The target is the RelE toxin of the RelEB toxin-antitoxin system from Alphaproteobacteria.

Target sequence: MVERLVTVVETAQFLRRAKAVGLADAERAELVTALASDPAAGVPLGGGLYKMRFGRPGGGKSGGWRVLHFYRRQDLPVFLLSVFGKNEKANISTAERAALISLCDLIAEAYGRRA

Starting nanobody, numbered sequentially along the chain: QVQLQESGGGLVQAGGSLRLSCAASGRTSNFAAMGWFRQAPGKEREFVAAVTRSGFYKYYADSVKGRFTISRDNAKNTVFLQMNSLKPEDTAVYYCAGRKLVVGGGSYTSEGYWGKGTQVTVSS

Modelled complex:
Amino acid sequence: MVERLVTVVETAQFLRRAKAVGLADAERAELVTALASDPAAGVPLGGGLYKMRFGRPGGGKSGGWRVLHFYRRQDLPVFLLSVFGKNEKANISTAERAALISLCDLIAEAYGRRA
Amino acid sequence: QVQLQESGGGLVQAGGSLRLSCAASGRTSNFAAMGWFRQAPGKEREFVAAVTRSGFYKYYADSVKGRFTISRDNAKNTVFLQMNSLKPEDTAVYYCAGRKLVVGGGSYTSEGYWGKGTQVTVSS
Repeated sequence: MVERLVTVVETAQFLRRAKAVGLADAERAELVTALASDPAAGVPLGGGLYKMRFGRPGGGKSGGWRVLHFYRRQDLPVFLLSVFGKNEKANISTAERAALISLCDLIAEAYGRRA
Repeated sequence: QVQLQESGGGLVQAGGSLRLSCAASGRTSNFAAMGWFRQAPGKEREFVAAVTRSGFYKYYADSVKGRFTISRDNAKNTVFLQMNSLKPEDTAVYYCAGRKLVVGGGSYTSEGYWGKGTQVTVSS
């Protein structure tokens, strides 16, 4: 059996949100590694959109973060879209979910259309 | 039938600015996401920028970050690309793209729509 690692892309929106919620470089590297190995982690929201909890219980970070990412196929990158802190509502409305799926489809066309 | 029409292209000197517009015409369509691609002669089409309907989620290609800004006016079904600090390397045909979500039976798919393109030429 061959295990494959997928490419993980940190979007500008994700990086801005990571700074705002205190997700430091070390935690970001751990998140990227985890998703490269298990890109379907978390709760599927449909259309390749996932919401996952990240952070260690009892590891000094109470409650952890909630991470929004896109994964559809191993030949496409995983896109880190956003992150929410413990005190934020990570609720994604039906309209926002639809919009994020459509946004990811636009971005994925750049990767799937290369000859 | 929905059509996307770009405008605002033209010739500009390096360091200059242009603002591209893309309007949806025909029957009203709520694009869940819209964006811009570009294609220079002899090169593959590349992604430039995209934005969700709410405007909360934006994504830019690394080559244009800090110089280009994408925005939407949903009342006019129009997406804009403000292009500042233009370089000769930005010379290309710029295409508007939009995606509508099609939902059926608990699954999500999206349909892509493309404009005809507008030429941007940046001279040195």

All structures and effects described here were computed, not measured.

## Mutant 1: positions 50, 52 and 57

Three CDR2 residues changed: A to M at position 50, T to L at 52 and Y to Q at 57. A50 had grazed target L103 and L106, T52 had rested on target A99, L100 and L103, and Y57 had lain against target Q13 and L100.

The mutant came out far behind the starting design in the prediction, and the model could not place it reliably. Crowding at 50 and 52, or loss of the aromatic ring at 57, may have spoiled the fit. The starting design remained the current lead.

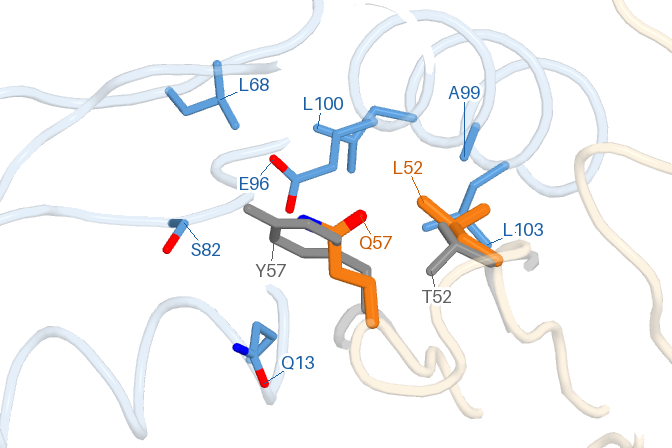
Binder mutations Y57Q and T52L overlaid on the earlier pose near target Q13, A99, L100 and L103, with old side chains gray, new ones orange and target residues blue. Dashes in these pictures mark polar contacts in a single prediction; some don't hold up in repeat predictions, and the text doesn't count them.

## Mutant 2: positions 101, 106 and 108

The CDR3 mutations were L to A at position 101, G to L at 106 and Y to V at 108. L101 had touched target A98, and Y108 had reached target G46, R97 and I101. G106 had no lasting contact.

The predicted effect was positive, and this mutant became the current lead. Binder A101 still met target A98, V108 sat against target A98 and I101, and the new leucine found no stable partner. Framework R45 also no longer lay near the like-charged target R113. Smaller side chains may have let CDR3 settle against the helix, but no single mutation can be credited.

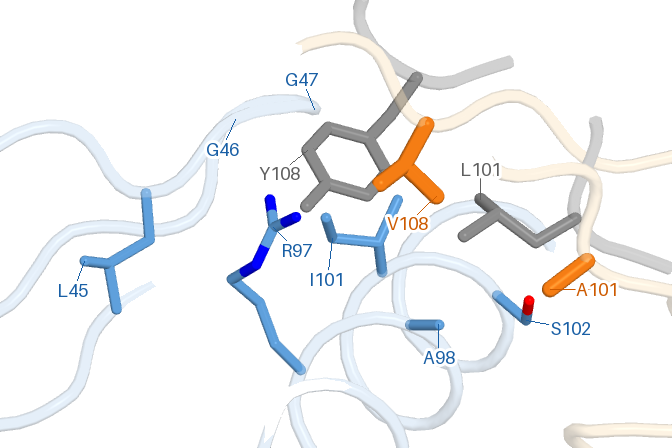
Binder mutations Y108V and L101A beside target G46, R97, A98 and I101.

## Mutant 3: positions 32 and 104

This mutant combined A to R at position 32 in CDR1 with G to T at 104 in CDR3. A32 had touched target A99, while G104 had no regular partner.

The prediction was essentially unchanged, so neither mutation was kept. R32 spanned target A98 and A99, and binder V103 gained contact with A98, while T104 stayed unengaged. The added contacts brought no net benefit.

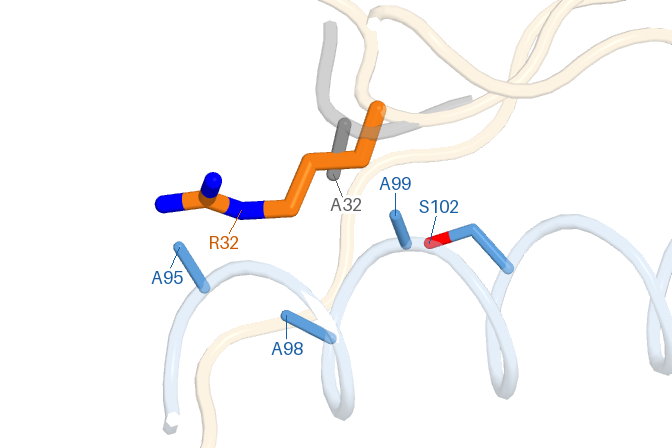
Binder mutation A32R near target A95, A98, A99 and S102.

## Mutant 4: positions 97 and 108

CDR3 received A to W at position 97 and V to E at 108. A97 had only brushed target L106, whereas V108 had leaned on target A98 and I101.

By the model, this mutant was much less likely to bind than the current lead. No dependable pose emerged. Tryptophan may have been too bulky for an alanine's space, and glutamate would have put a charge against a nonpolar patch.

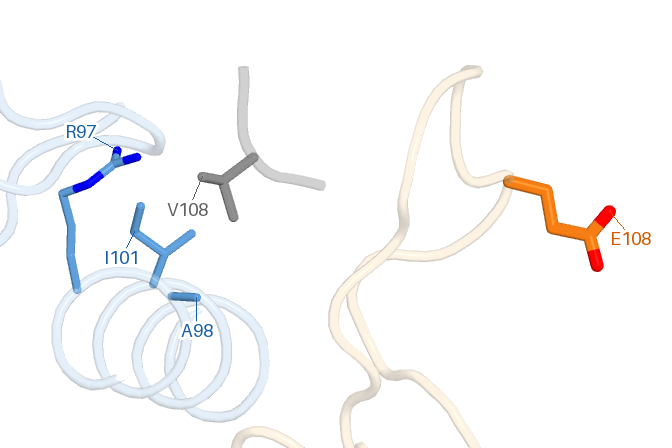
Binder mutation V108E overlaid on the earlier pose near target R97, A98 and I101.

## Mutant 5: positions 32 and 33

Two CDR1 neighbors changed, A to D at position 32 and A to Y at 33. A32 had faced target A99, and A33 had fitted against target S102 and L103.

The calculation strongly disfavored the pair and gave no trustworthy binding geometry. Both alanines lay close to the target helix, where a large ring could clash and a short, charged side chain could be costly to bury.

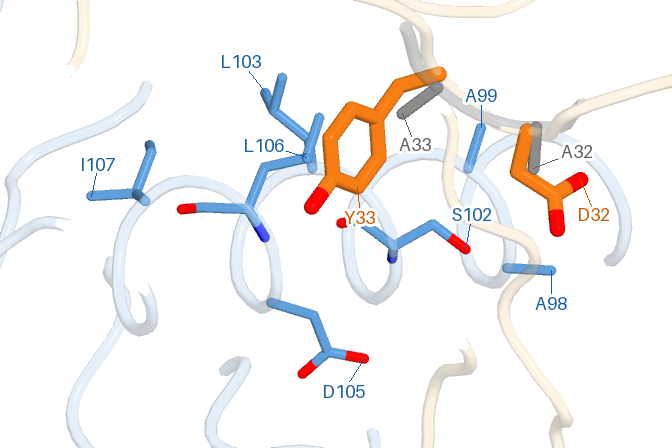
Binder mutations A33Y and A32D overlaid on the earlier pose near target A99, S102 and L103.

## Mutant 6: positions 50 and 110

The mutations were A to W at position 50 and, in CDR3, S to Y at 110. A50 had lightly touched target L103 and L106. S110 had contacted target S102 and hydrogen-bonded to target D105.

Together they were predicted to diminish binding sharply, leaving the pose uncertain. Either aromatic ring could have overfilled a site that had held a small residue.

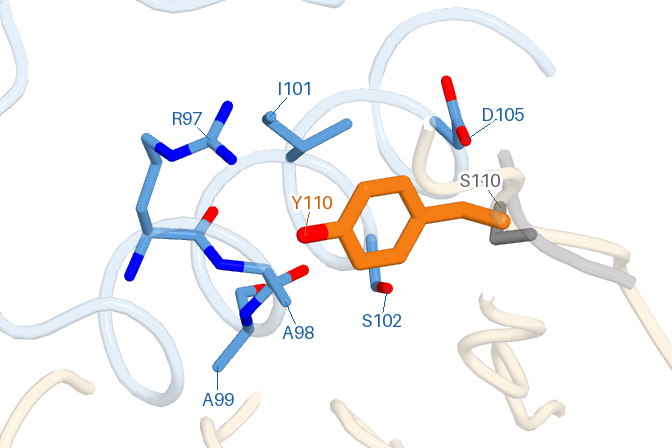
Binder mutation S110Y overlaid on the earlier pose near target S102 and D105.

## Mutant 7: positions 31 and 56

This mutant carried F to L at position 31 in CDR1 and F to E at 56 in CDR2. F31 had made no consistent contact, and F56 had skimmed target Q13 and E96.

It came out ahead in the prediction and became the current lead. E56 hydrogen-bonded to target Q13, although it also sat near the like-charged target E96. A polar side chain plausibly suited this polar edge better than a phenyl ring. L31 remained off the interface, but an indirect contribution could not be excluded.

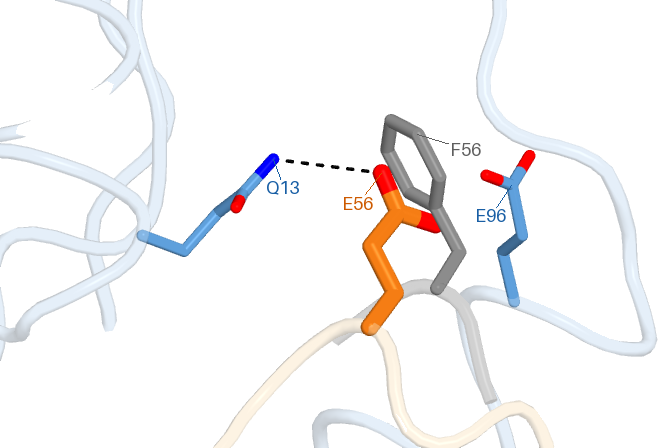
Binder mutation F56E beside target Q13 and E96.

## Mutant 8: position 50

The only mutation was A to V at position 50, where alanine had made glancing contact with target L103 and L106.

The predicted effect was negative. Yet V50 pressed against target L103, L106 and I107, and framework F47 gained contact with target A110. More contact need not mean a better fit: the branched side chain may have wedged into a space that was already snug.

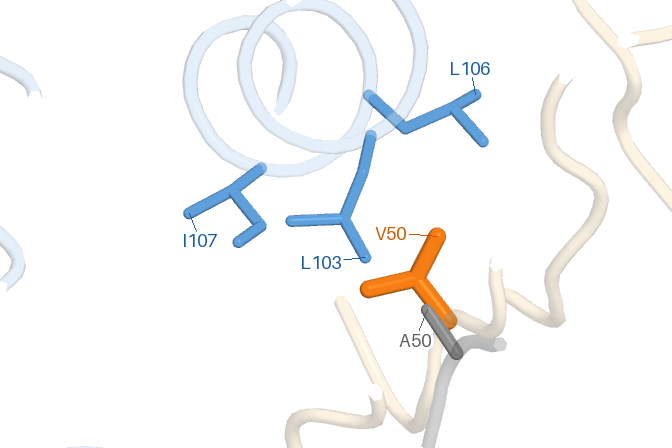
Binder mutation A50V facing target L103, L106 and I107.

## Mutant 9: position 33

A to G at position 33 removed the methyl group that had nestled against target S102 and L103.

The mutant was less likely to bind, by the model. G33 only brushed target S102 and L106. In CDR3, V103 and the backbone of G105 reached target R97, and binder L106 met target L45, but these gains did not compensate. The methyl probably filled a small hollow, and glycine may also have loosened the backbone.

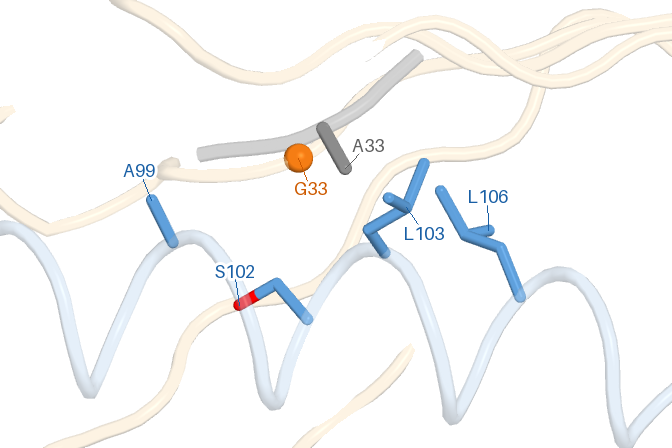
Binder mutation A33G near target S102, L103 and L106.

## Mutant 10: positions 56 and 108

Here E to R at position 56 accompanied V to N at 108. E56 had hydrogen-bonded to target Q13 while lying near target E96, and V108 had covered target A98 and I101.

The calculation disfavored this mutant. R56 formed a salt bridge with target E96 in place of the bond to Q13, while N108 made only faint contact with target L45, G46, G47 and I101. An exposed salt bridge may have been too little to repay the lost hydrogen bond and nonpolar packing.

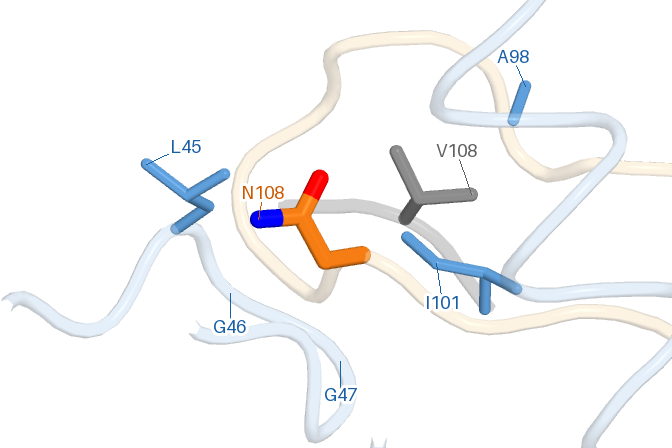
Binder mutation V108N near target L45, G46, G47, A98 and I101.

## Mutant 11: positions 52, 103 and 106

The mutations were T to V at position 52, V to N at 103 and L to I at 106. T52 had rested on target A99 and L103, V103 had touched target T94, and binder L106 had grazed target L45, G46 and R97.

This mutant fell behind the current lead in the prediction. V52 kept the threonine's partners, but neither N103 nor I106 held on to the target. The lost CDR3 contacts were a plausible cause, though removing the hydroxyl at 52 could also have mattered.

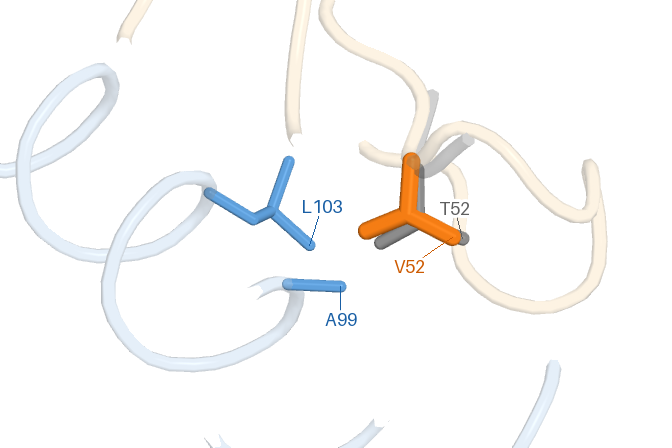
Binder mutation T52V beside target A99 and L103.

## Mutant 12: position 32

A to R at position 32 returned, this time alone. In the current lead, A32 touched target A99.

The mutation was predicted to boost binding and was carried forward. R32 lay across target A98 and A99, probably using its long nonpolar stem to cover the helix. Binder F47 gained contact with target L106, V103 with target R97, and binder L106 with target L45, although S110 lost its hydrogen bond to target D105. Mutant 3 may have hidden this benefit because it included T104 or lacked L31 and E56.

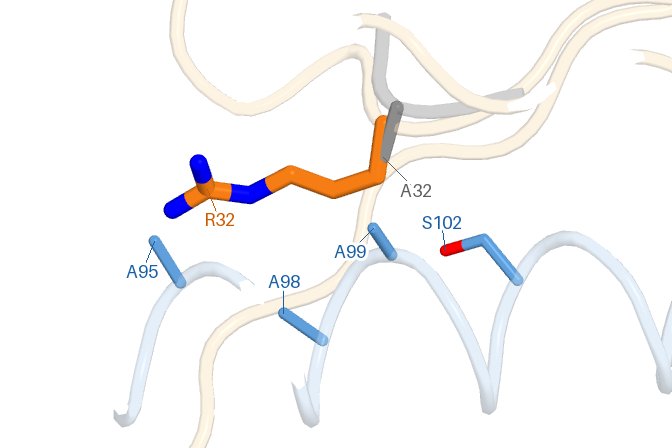
Binder mutation A32R alongside target A95, A98, A99 and S102.

## Mutant 13: position 99

R to Y at position 99 replaced a CDR3 residue that had lain along target S102, D105 and L106 and formed salt bridges with target D105 and E109.

The predicted effect was strongly negative. The pose shifted, Y99 had no stable partner, and contacts were lost between binder F47 and target L106 and between binder L106 and target G46. An uncharged ring could not replace the salt bridges, which likely anchored the nanobody.

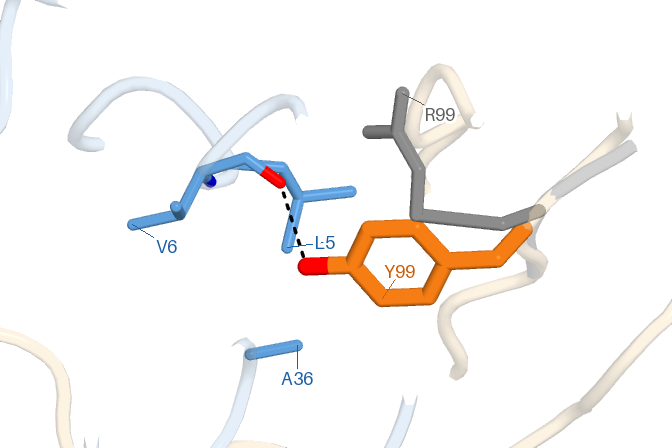
Binder mutation R99Y with the earlier binder overlaid on the mutant's pose, near target L5, V6 and A36.

## Mutant 14: position 102

V to T at position 102 altered a CDR3 residue that had no persistent target contact.

The calculation showed no real difference, and the current lead was retained. T102 also stayed clear of the target, which probably explained the tolerance. Binder S110 regained its hydrogen bond to target D105 without an evident advantage.

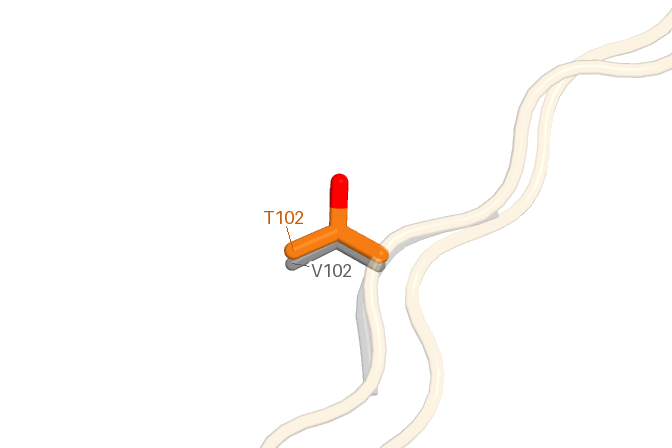
Binder mutation V102T, with no target residue close enough to be drawn.

## Mutant 15: position 50

The mutation was A to I at position 50, where alanine now sat against target L106.

By the model, the mutant was far less likely to bind. I50 contacted target L103, L106 and I107, but binder A33 lost target L103, and F47 traded target L106 and I107 for A110. The larger side chain seemed to prop the surfaces apart, consistent with the setbacks of mutants carrying valine, methionine or tryptophan here.

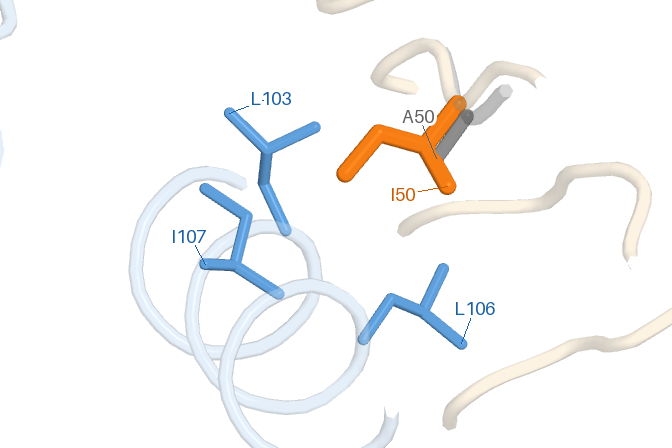
Binder mutation A50I facing target L103, L106 and I107.

## Mutant 16: positions 59 and 99

This mutant paired Y to S at position 59 in CDR2 with R to Q at 99. Y59 had covered target V9, F79 and I107. R99 had contacted target S102 and L106 and formed salt bridges with D105 and E109.

It came out far behind in the prediction, with no convincing pose. Serine gave up a broad aromatic surface and glutamine gave up the positive charge. The result fitted an anchoring role for R99, though the two losses could not be separated.

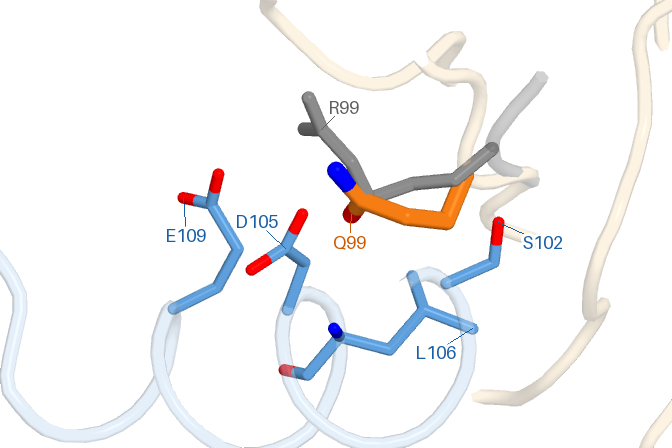
Binder mutation R99Q overlaid on the earlier pose near target S102, D105, L106 and E109.

## What the target wants

Mutant 12 was the best design overall. It came out far ahead of the start in the prediction, with a moderately confident interface. It carried F to L at position 31, A to R at 32, F to E at 56, L to A at 101, G to L at 106 and Y to V at 108.

Final sequence: QVQLQESGGGLVQAGGSLRLSCAASGRTSNLRAMGWFRQAPGKEREFVAAVTRSGEYKYYADSVKGRFTISRDNAKNTVFLQMNSLKPEDTAVYYCAGRKAVVGGLSVTSEGYWGKGTQVTVSS

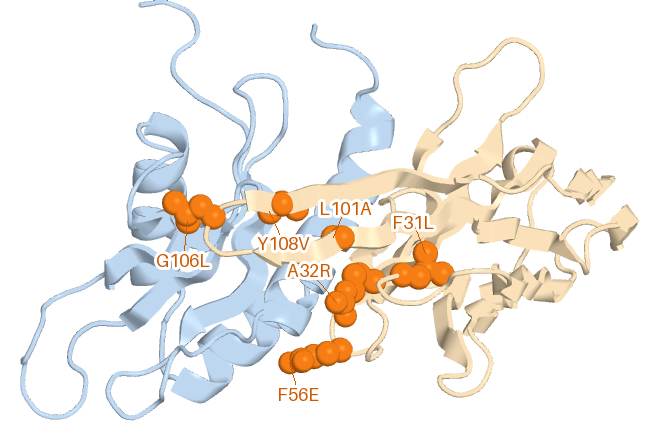
The final complex, with the target pale blue, the binder pale orange and side chains that differ from the start as orange spheres.

The predictions favored a binder fitted closely along the target helix from T94 to A110. They called for arginine at binder position 99, paired with target D105 and E109, and alanines at 33 and 50, near target S102, L103 and L106. Arginine at 32 added coverage of target A98 and A99.

Around this core, binder F37 and F47 shielded the helix's nonpolar end, T52 met target A99 and L103, and Y57 and Y59 bridged the helix and neighboring strands, though none was tested alone. With the same caution, the predictions favored glutamate at 56, bonded to target Q13, and nonpolar side chains at CDR3 positions 101, 103, 106 and 108, facing the helix's start and target L45 to G47.

The calculations argued against enlarging position 50, putting glycine at 33 or removing the charge at 99. Mutants with bulky rings at 33, 97 or 110, aspartate at 32, or polar residues at 103 or 108 were also disfavored, but always alongside other mutations. Extra contacts did not reliably improve predicted binding, especially where they displaced existing ones.